# Changing a nanobody against a Pseudomonas response regulator

The target was a response regulator transcription factor from Pseudomonas, possibly a single domain of it.

Target sequence: MKKNNKDLTKREHEVLQLLLQGETNKRIALMLGISDFTVREYVSSILRKKGANSRWKLFTEKLNKP

Starting nanobody, numbered sequentially along the chain: QVQLQESGGGLVQPGGSLRLSCAASGDISGVGIMGWYRQAPGHQRELVAVKLSRQDPAYTESVKGRFTISRDNARKMVYLQMNSLKPEDTAVYYCNALRATITPGSEEYYVYWGQGTQVTVSS

Modelled complex:
């Protein structure tokens, strides 16, 4: 049985989109009207749910598709 | 969509330098991540460098301090400056780019690849 905590929330999807556009946490915070700390919590949650130990790993795995 | 074309490869002696260029055409809005990969004969394709639009680039360990990726959005260009080249850098070098569209219930990823440019480091 898959856990529901692996599904991204609406806000996590918004943060993920901006991450994949190459935005910094500070920039994302400004764009979404939230704190830098809150963005870091979203990023941490996204990485955990995607099984990535870093944003670098998340990006490079997506880029390395044929 | 997005098309990528590499240039600047060639034959160079150990210790030499080359600058690879990747020209993008089409709509590159929303393309926040671009990179360089390389593939040597008999080996799997490997990451060399990645550039995000607003963050410092990242490199695989074997090229740190020798290679520099840069991006010129106005000219739709990505570059790879390769210094202190070694025979083990011999490979076909590919430029690539990622566009992602993320909405609740949908994660769509589009990866674009160039045709590659050969780099040969040989005495």

All structures and changes in binding described here were predicted by computation, and none was measured.

## I28L

The predicted effect of I28L on binding was essentially null. Neither isoleucine nor leucine at this CDR1 position made a lasting contact with the target, so exchanging one isomer for the other probably mattered little. The starting design remained the incumbent, the best design so far.

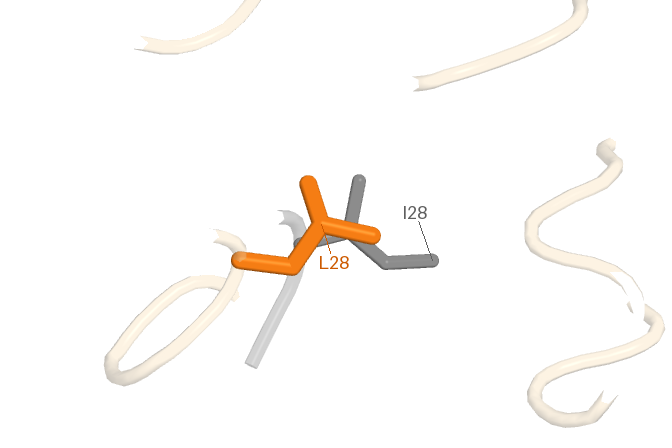
The binder's I28L change is shown with the old side chain in gray and the new one in orange; target residues, blue in these close-ups, are too distant to be drawn here. These views use one predicted model apiece and draw its polar contacts as dashes; the text goes by what most predictions agree on, which may be fewer bonds.

## R54G, I102G and T103Y

The affinity of the R54G, I102G and T103Y design was estimated to be lower than the incumbent's, and it was set aside. In CDR2, R54 had formed a salt bridge with target E23. In CDR3, I102 had lain against target H13, L16, Q17 and L20, while T103 only grazed H13. The new design could not be placed reliably on the target. Stripping away the well-seated isoleucine is a plausible cause, though no change was tested alone.

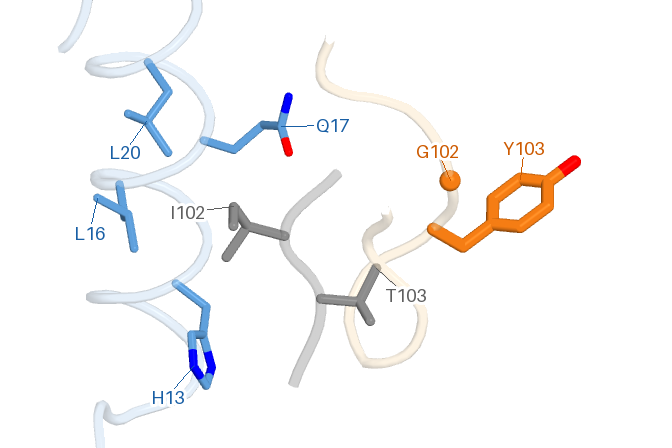
I102G and T103Y are shown near target H13, L16, Q17 and L20, with the variant laid onto the earlier design's pose.

## Y59V and A100L

Carrying Y59V and A100L, the binder was predicted to bind worse than the incumbent, so neither change was kept. Y59 in CDR2 had only brushed target W56. A100 in CDR3 had rested against target L20, with its backbone hydrogen-bonded to target Q17. No dependable pose emerged. Leucine may have been too large for a place where the backbone approached so closely, but the loss of the tyrosine could also have contributed.

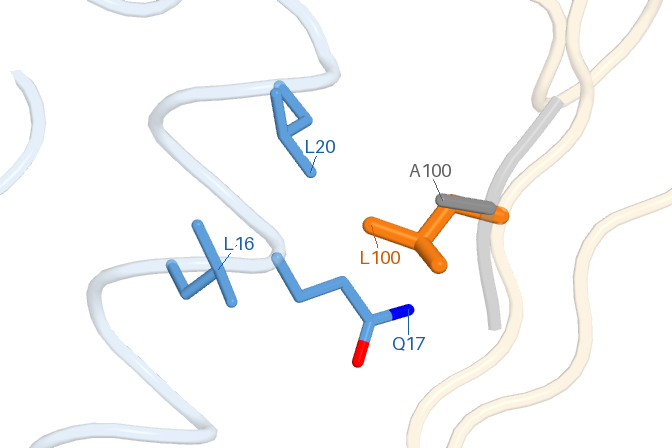
A100L is shown with target L16, Q17 and L20.

## V50I

Modelled binding after V50I was stronger, and this design became the incumbent. The CDR2 valine had touched target W56 and L63. Isoleucine kept those contacts and also reached target T60. Its extra methylene group probably filled space against this largely hydrophobic surface while preserving the branched shape of valine.

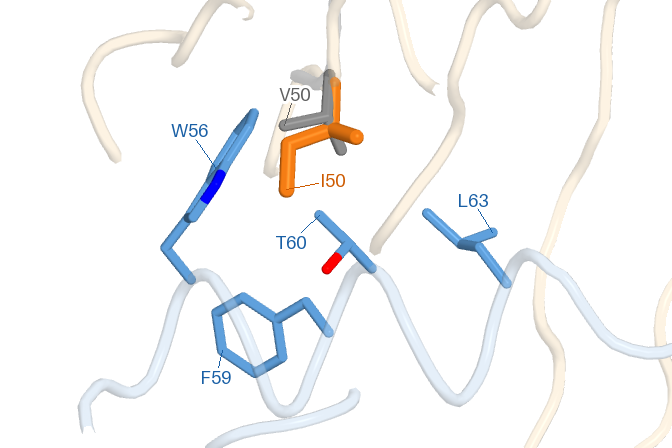
V50I is shown with target W56, F59, T60 and L63.

## A100K and T103A

The computed effect of A100K with T103A was strongly unfavorable, and the incumbent stood. The position of this design on the target was uncertain. T103 had made little contact, whereas lysine put a long, charged side chain where alanine had met target L20. Together with the A100L design, this suggested limited room at binder position 100, although both designs carried a second change.

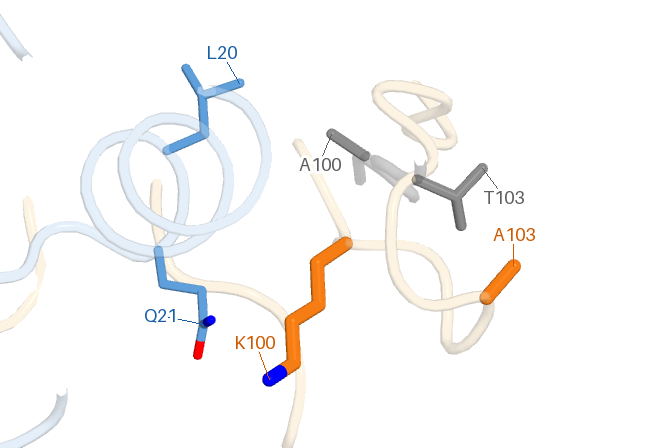
A100K and T103A are shown with target L20 and Q21.

## R54G, Q55G and L98V

With R54G, Q55G and L98V, estimated affinity fell below the incumbent's, and the changes were dropped. Binder G54 kept the backbone hydrogen bond to target G22 but lost the salt bridge to E23. Binder Q55 had hydrogen-bonded to the backbone of target G22 and E23 and leaned on T24, whereas glycine scarcely reached that loop. In CDR3, shortening L98 to valine preserved contact with target L63 but not K62. Framework Y37 also lost its hydrogen bond to target T60. These scattered losses probably added up.

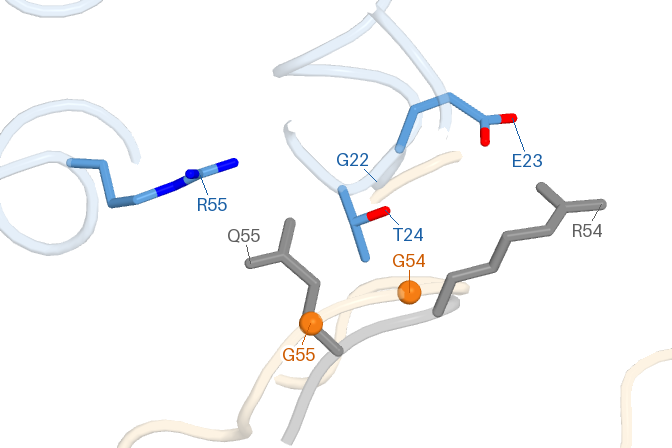
The binder's R54G and Q55G are shown with target G22, E23, T24 and R55.

## L52A and A58Y

Carrying L52A and A58Y in CDR2, the binder was expected to bind better, and this design replaced the incumbent. L52 had touched target G22 and F59, while the smaller alanine met target W56. Position 58 contacted W56 before and after, now with an aromatic ring. Binder Q55 also gained contact with W56, although binder S53 lost its hydrogen bond to target Q21. The loop may have settled more closely around the tryptophan, but the gain could not be assigned to either change.

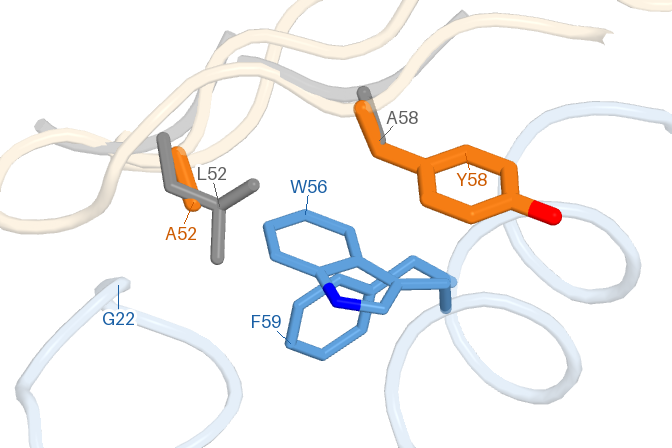
L52A and A58Y are shown with target G22, W56 and F59.

## Y109A

Predicted binding after Y109A was much weaker, so the tyrosine stayed. This CDR3 residue had lain against target L20 and K62, and with alanine the complex could no longer be modelled with confidence. As a lone change, it showed that the side chain mattered. A methyl group was presumably too short to replace the ring's contacts.

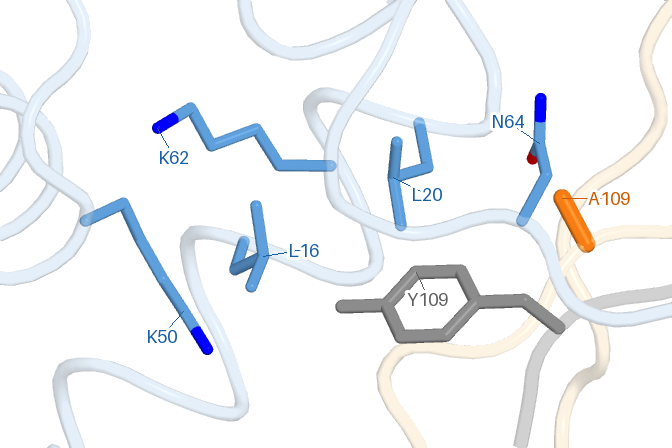
Y109A is shown with target L16, L20, K50, K62 and N64.

## R54S and T101V

The predicted effect of R54S with T101V was favorable, and both entered the incumbent. Serine gave up the arginine's salt bridge to target E23 and backbone bond to G22, and merely skimmed T24. It also removed a positive charge from beside target R27, while binder S53 and Q55 gained contacts with target G22. In CDR3, valine touched target Q17 as lightly as threonine had. Relief of charge repulsion may have helped, but the contacts did not settle which change was responsible.

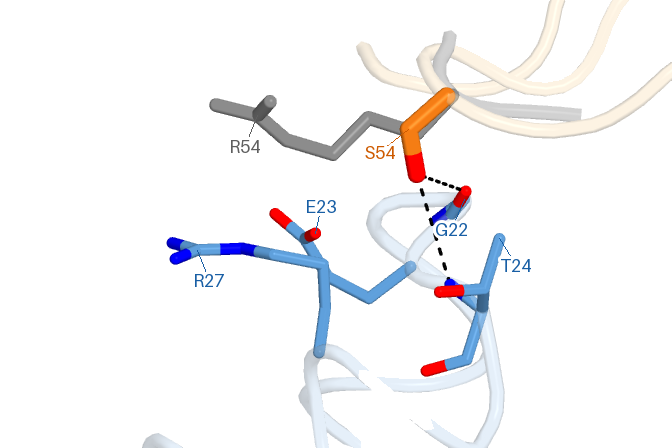
R54S is shown with target G22, E23, T24 and R27.

## A52S and I102L

The affinity of the A52S and I102L design was estimated to be far below the incumbent's, and it was discarded. Binder S52 touched target G22 in place of W56. Binder L102 retained target L16 and Q17, including the backbone hydrogen bond to Q17, but lost H13 and L20. Binder I50 also lost contact with target F59. Leucine branches farther from the backbone than isoleucine and may have fitted this helix less well, while the polar serine may have suited the tryptophan poorly.

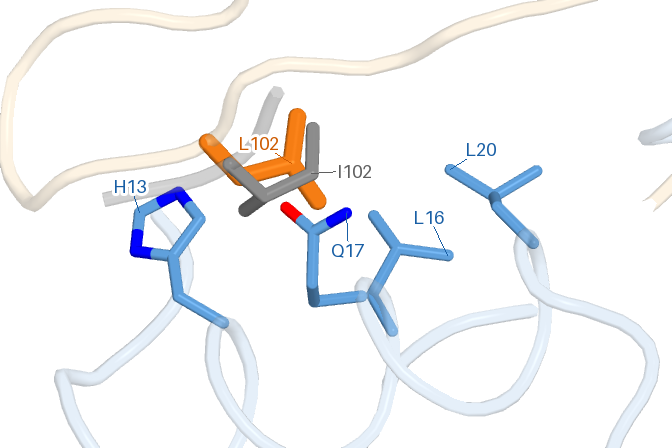
I102L is shown with target H13, L16, Q17 and L20.

## I33P and S54R

Carrying I33P and S54R, the binder was predicted to bind far worse, leaving the incumbent in place. I33 in CDR1 had bridged target L20, F59 and L63, of which proline reached only F59. Binder R54 recovered its salt bridge to target E23, along with its proximity to R27. Framework Y37 and R45 lost their hydrogen bonds to target T60 and N64, respectively. Proline, with its shorter reach and constrained backbone, was the likelier cause, since earlier incumbents had tolerated the arginine.

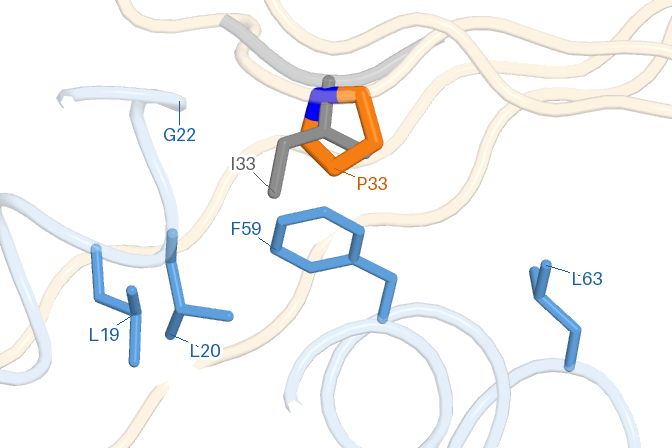
I33P is shown with target L19, L20, G22, F59 and L63.

## Y109Q

Computed binding after Y109Q was much weaker, and the change was rejected. Glutamine still touched target L20 and K62, so the local contacts did not explain the size of the drop. Elsewhere, binder I33 lost target L63, and binder Y37 lost T60 and N64. A flexible, neutral amide may have supported the interface less well than the broad tyrosine ring.

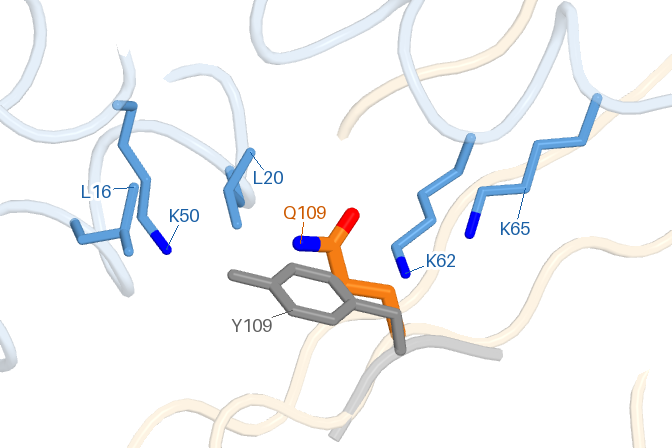
Y109Q is shown with target L16, L20, K50, K62 and K65.

## V31I, S54R and Y109E

The modelled effect of V31I, S54R and Y109E was favorable, and this design became the incumbent. Binder E109 gave up target L20 but stayed against K62 and formed salt bridges with K62 and K65. In CDR1, I31 lightly touched target Q21, where valine had made no stable contact, and binder G30 gained a backbone hydrogen bond to Q21. The restored R54 held no persistent contact.

Glutamate resembles glutamine in size, so its charge may have compensated for the missing ring in a way that glutamine and alanine could not. The accompanying changes left that inference untested.

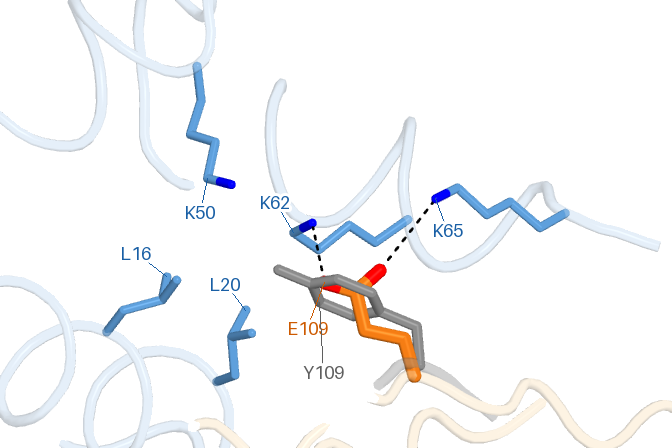
Y109E is shown with target L16, L20, K50, K62 and K65.

## G32V, I50G and N96S

With G32V, I50G and N96S, estimated affinity was far lower than the incumbent's, and none was retained. No trustworthy pose was obtained. Binder I50 had contacted target W56, F59, T60 and L63, so glycine probably left a cavity. N96 in CDR3 had hydrogen-bonded to the backbone of target L63, which serine might not reach. Valine added bulk at CDR1 position 32, close to target Q21 and G22. Any of these could have contributed.

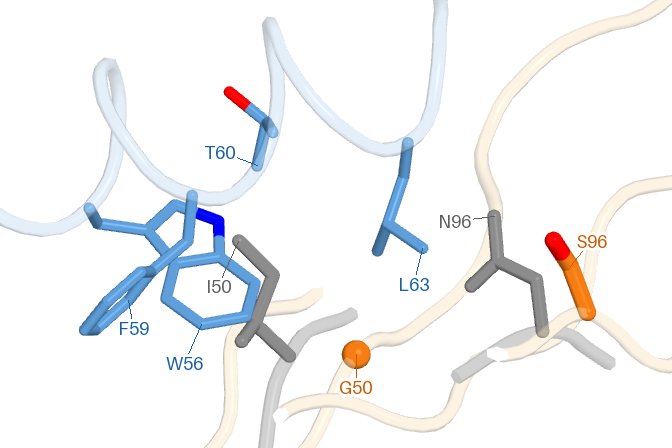
I50G and N96S are shown with target W56, F59, T60 and L63.

## G30I and P104S

Carrying G30I and P104S, the binder was predicted to bind much like the incumbent, which was kept. Binder position 30 lost its backbone hydrogen bond to target Q21. In CDR3, proline had rested on target K10, while serine only grazed K10 and H13. Binder T103 gained a backbone hydrogen bond to target H13. Either the lost contacts mattered little or the new bond offset them.

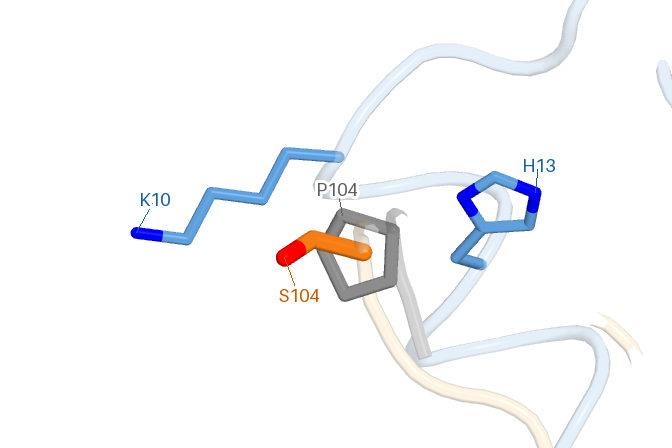
P104S is shown with target K10 and H13.

## Q55R and L98Y

Predicted binding after Q55R and L98Y was much weaker, and the incumbent was unchanged. The binder's new arginine lost the glutamine's hydrogen bonds to target G22 and E23 and lay beside the target's own R55, a probable source of repulsion. Binder Y98 kept target K62 and L63 and added L20, but binder A100 lost L20, perhaps displaced by the larger ring. The two effects could not be separated.

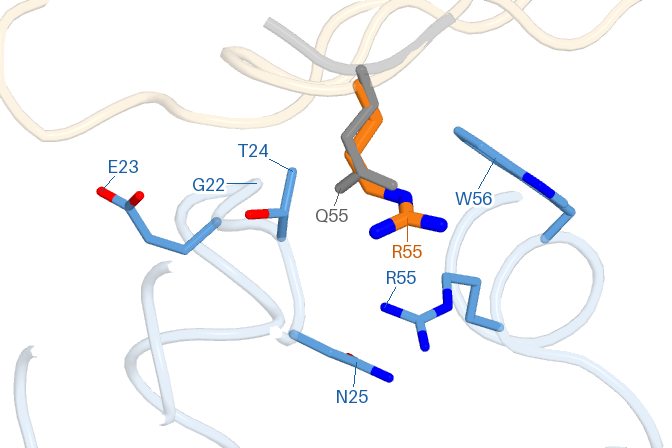
The binder's Q55R is shown with target G22, E23, T24, N25, R55 and W56.

## The final design

The best design was the one produced by V31I, S54R and Y109E. Relative to the start, it carried V31I, V50I, L52A, A58Y, T101V and Y109E, with position 54 back to arginine. It was predicted to bind far better than the starting nanobody, and its interface was modelled with confidence.

Final sequence: QVQLQESGGGLVQPGGSLRLSCAASGDISGIGIMGWYRQAPGHQRELVAIKASRQDPYYTESVKGRFTISRDNARKMVYLQMNSLKPEDTAVYYCNALRAVITPGSEEEYVYWGQGTQVTVSS

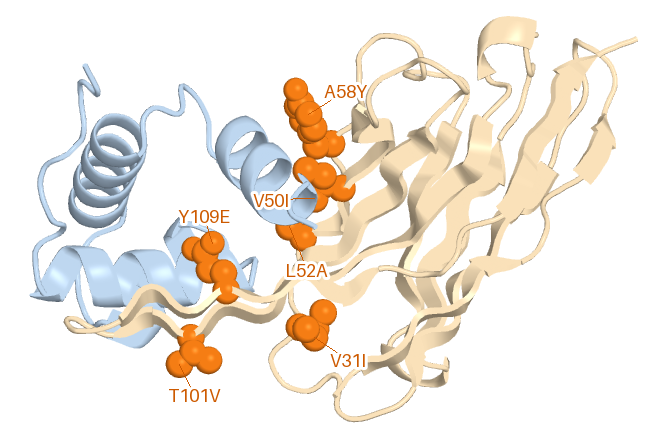
The final complex is shown with the target in pale blue, the binder in pale orange and the side chains that differ from the start as orange spheres.

## What this target wants from a binder

The predictions favored close hydrophobic coverage of target L20, W56, F59 and L63. Isoleucines at binder positions 33 and 50 and leucine at 98 supplied much of it, with a small A52 and an aromatic Y58 beside target W56. Along the target helix from H13 to L20, they favored isoleucine at binder position 102 and a small residue at 100.

Around this core, the favored designs kept binder Q55, Y37 and N96 hydrogen-bonded to the target backbone, and binder E107 paired with target K50. Position 109 appeared to need either an aromatic ring or a negative charge able to reach target K62 and K65. Position 54 showed no consistent preference between arginine and serine, and the changes tried at 28, 30 and 104 made little predicted difference.

The predictions argued most directly against alanine or glutamine at 109. On the evidence of combined changes, they also disfavored shrinking or reshaping the isoleucines at 33, 50 and 102, enlarging position 100, and placing a positive charge at binder position 55 beside the target's R55.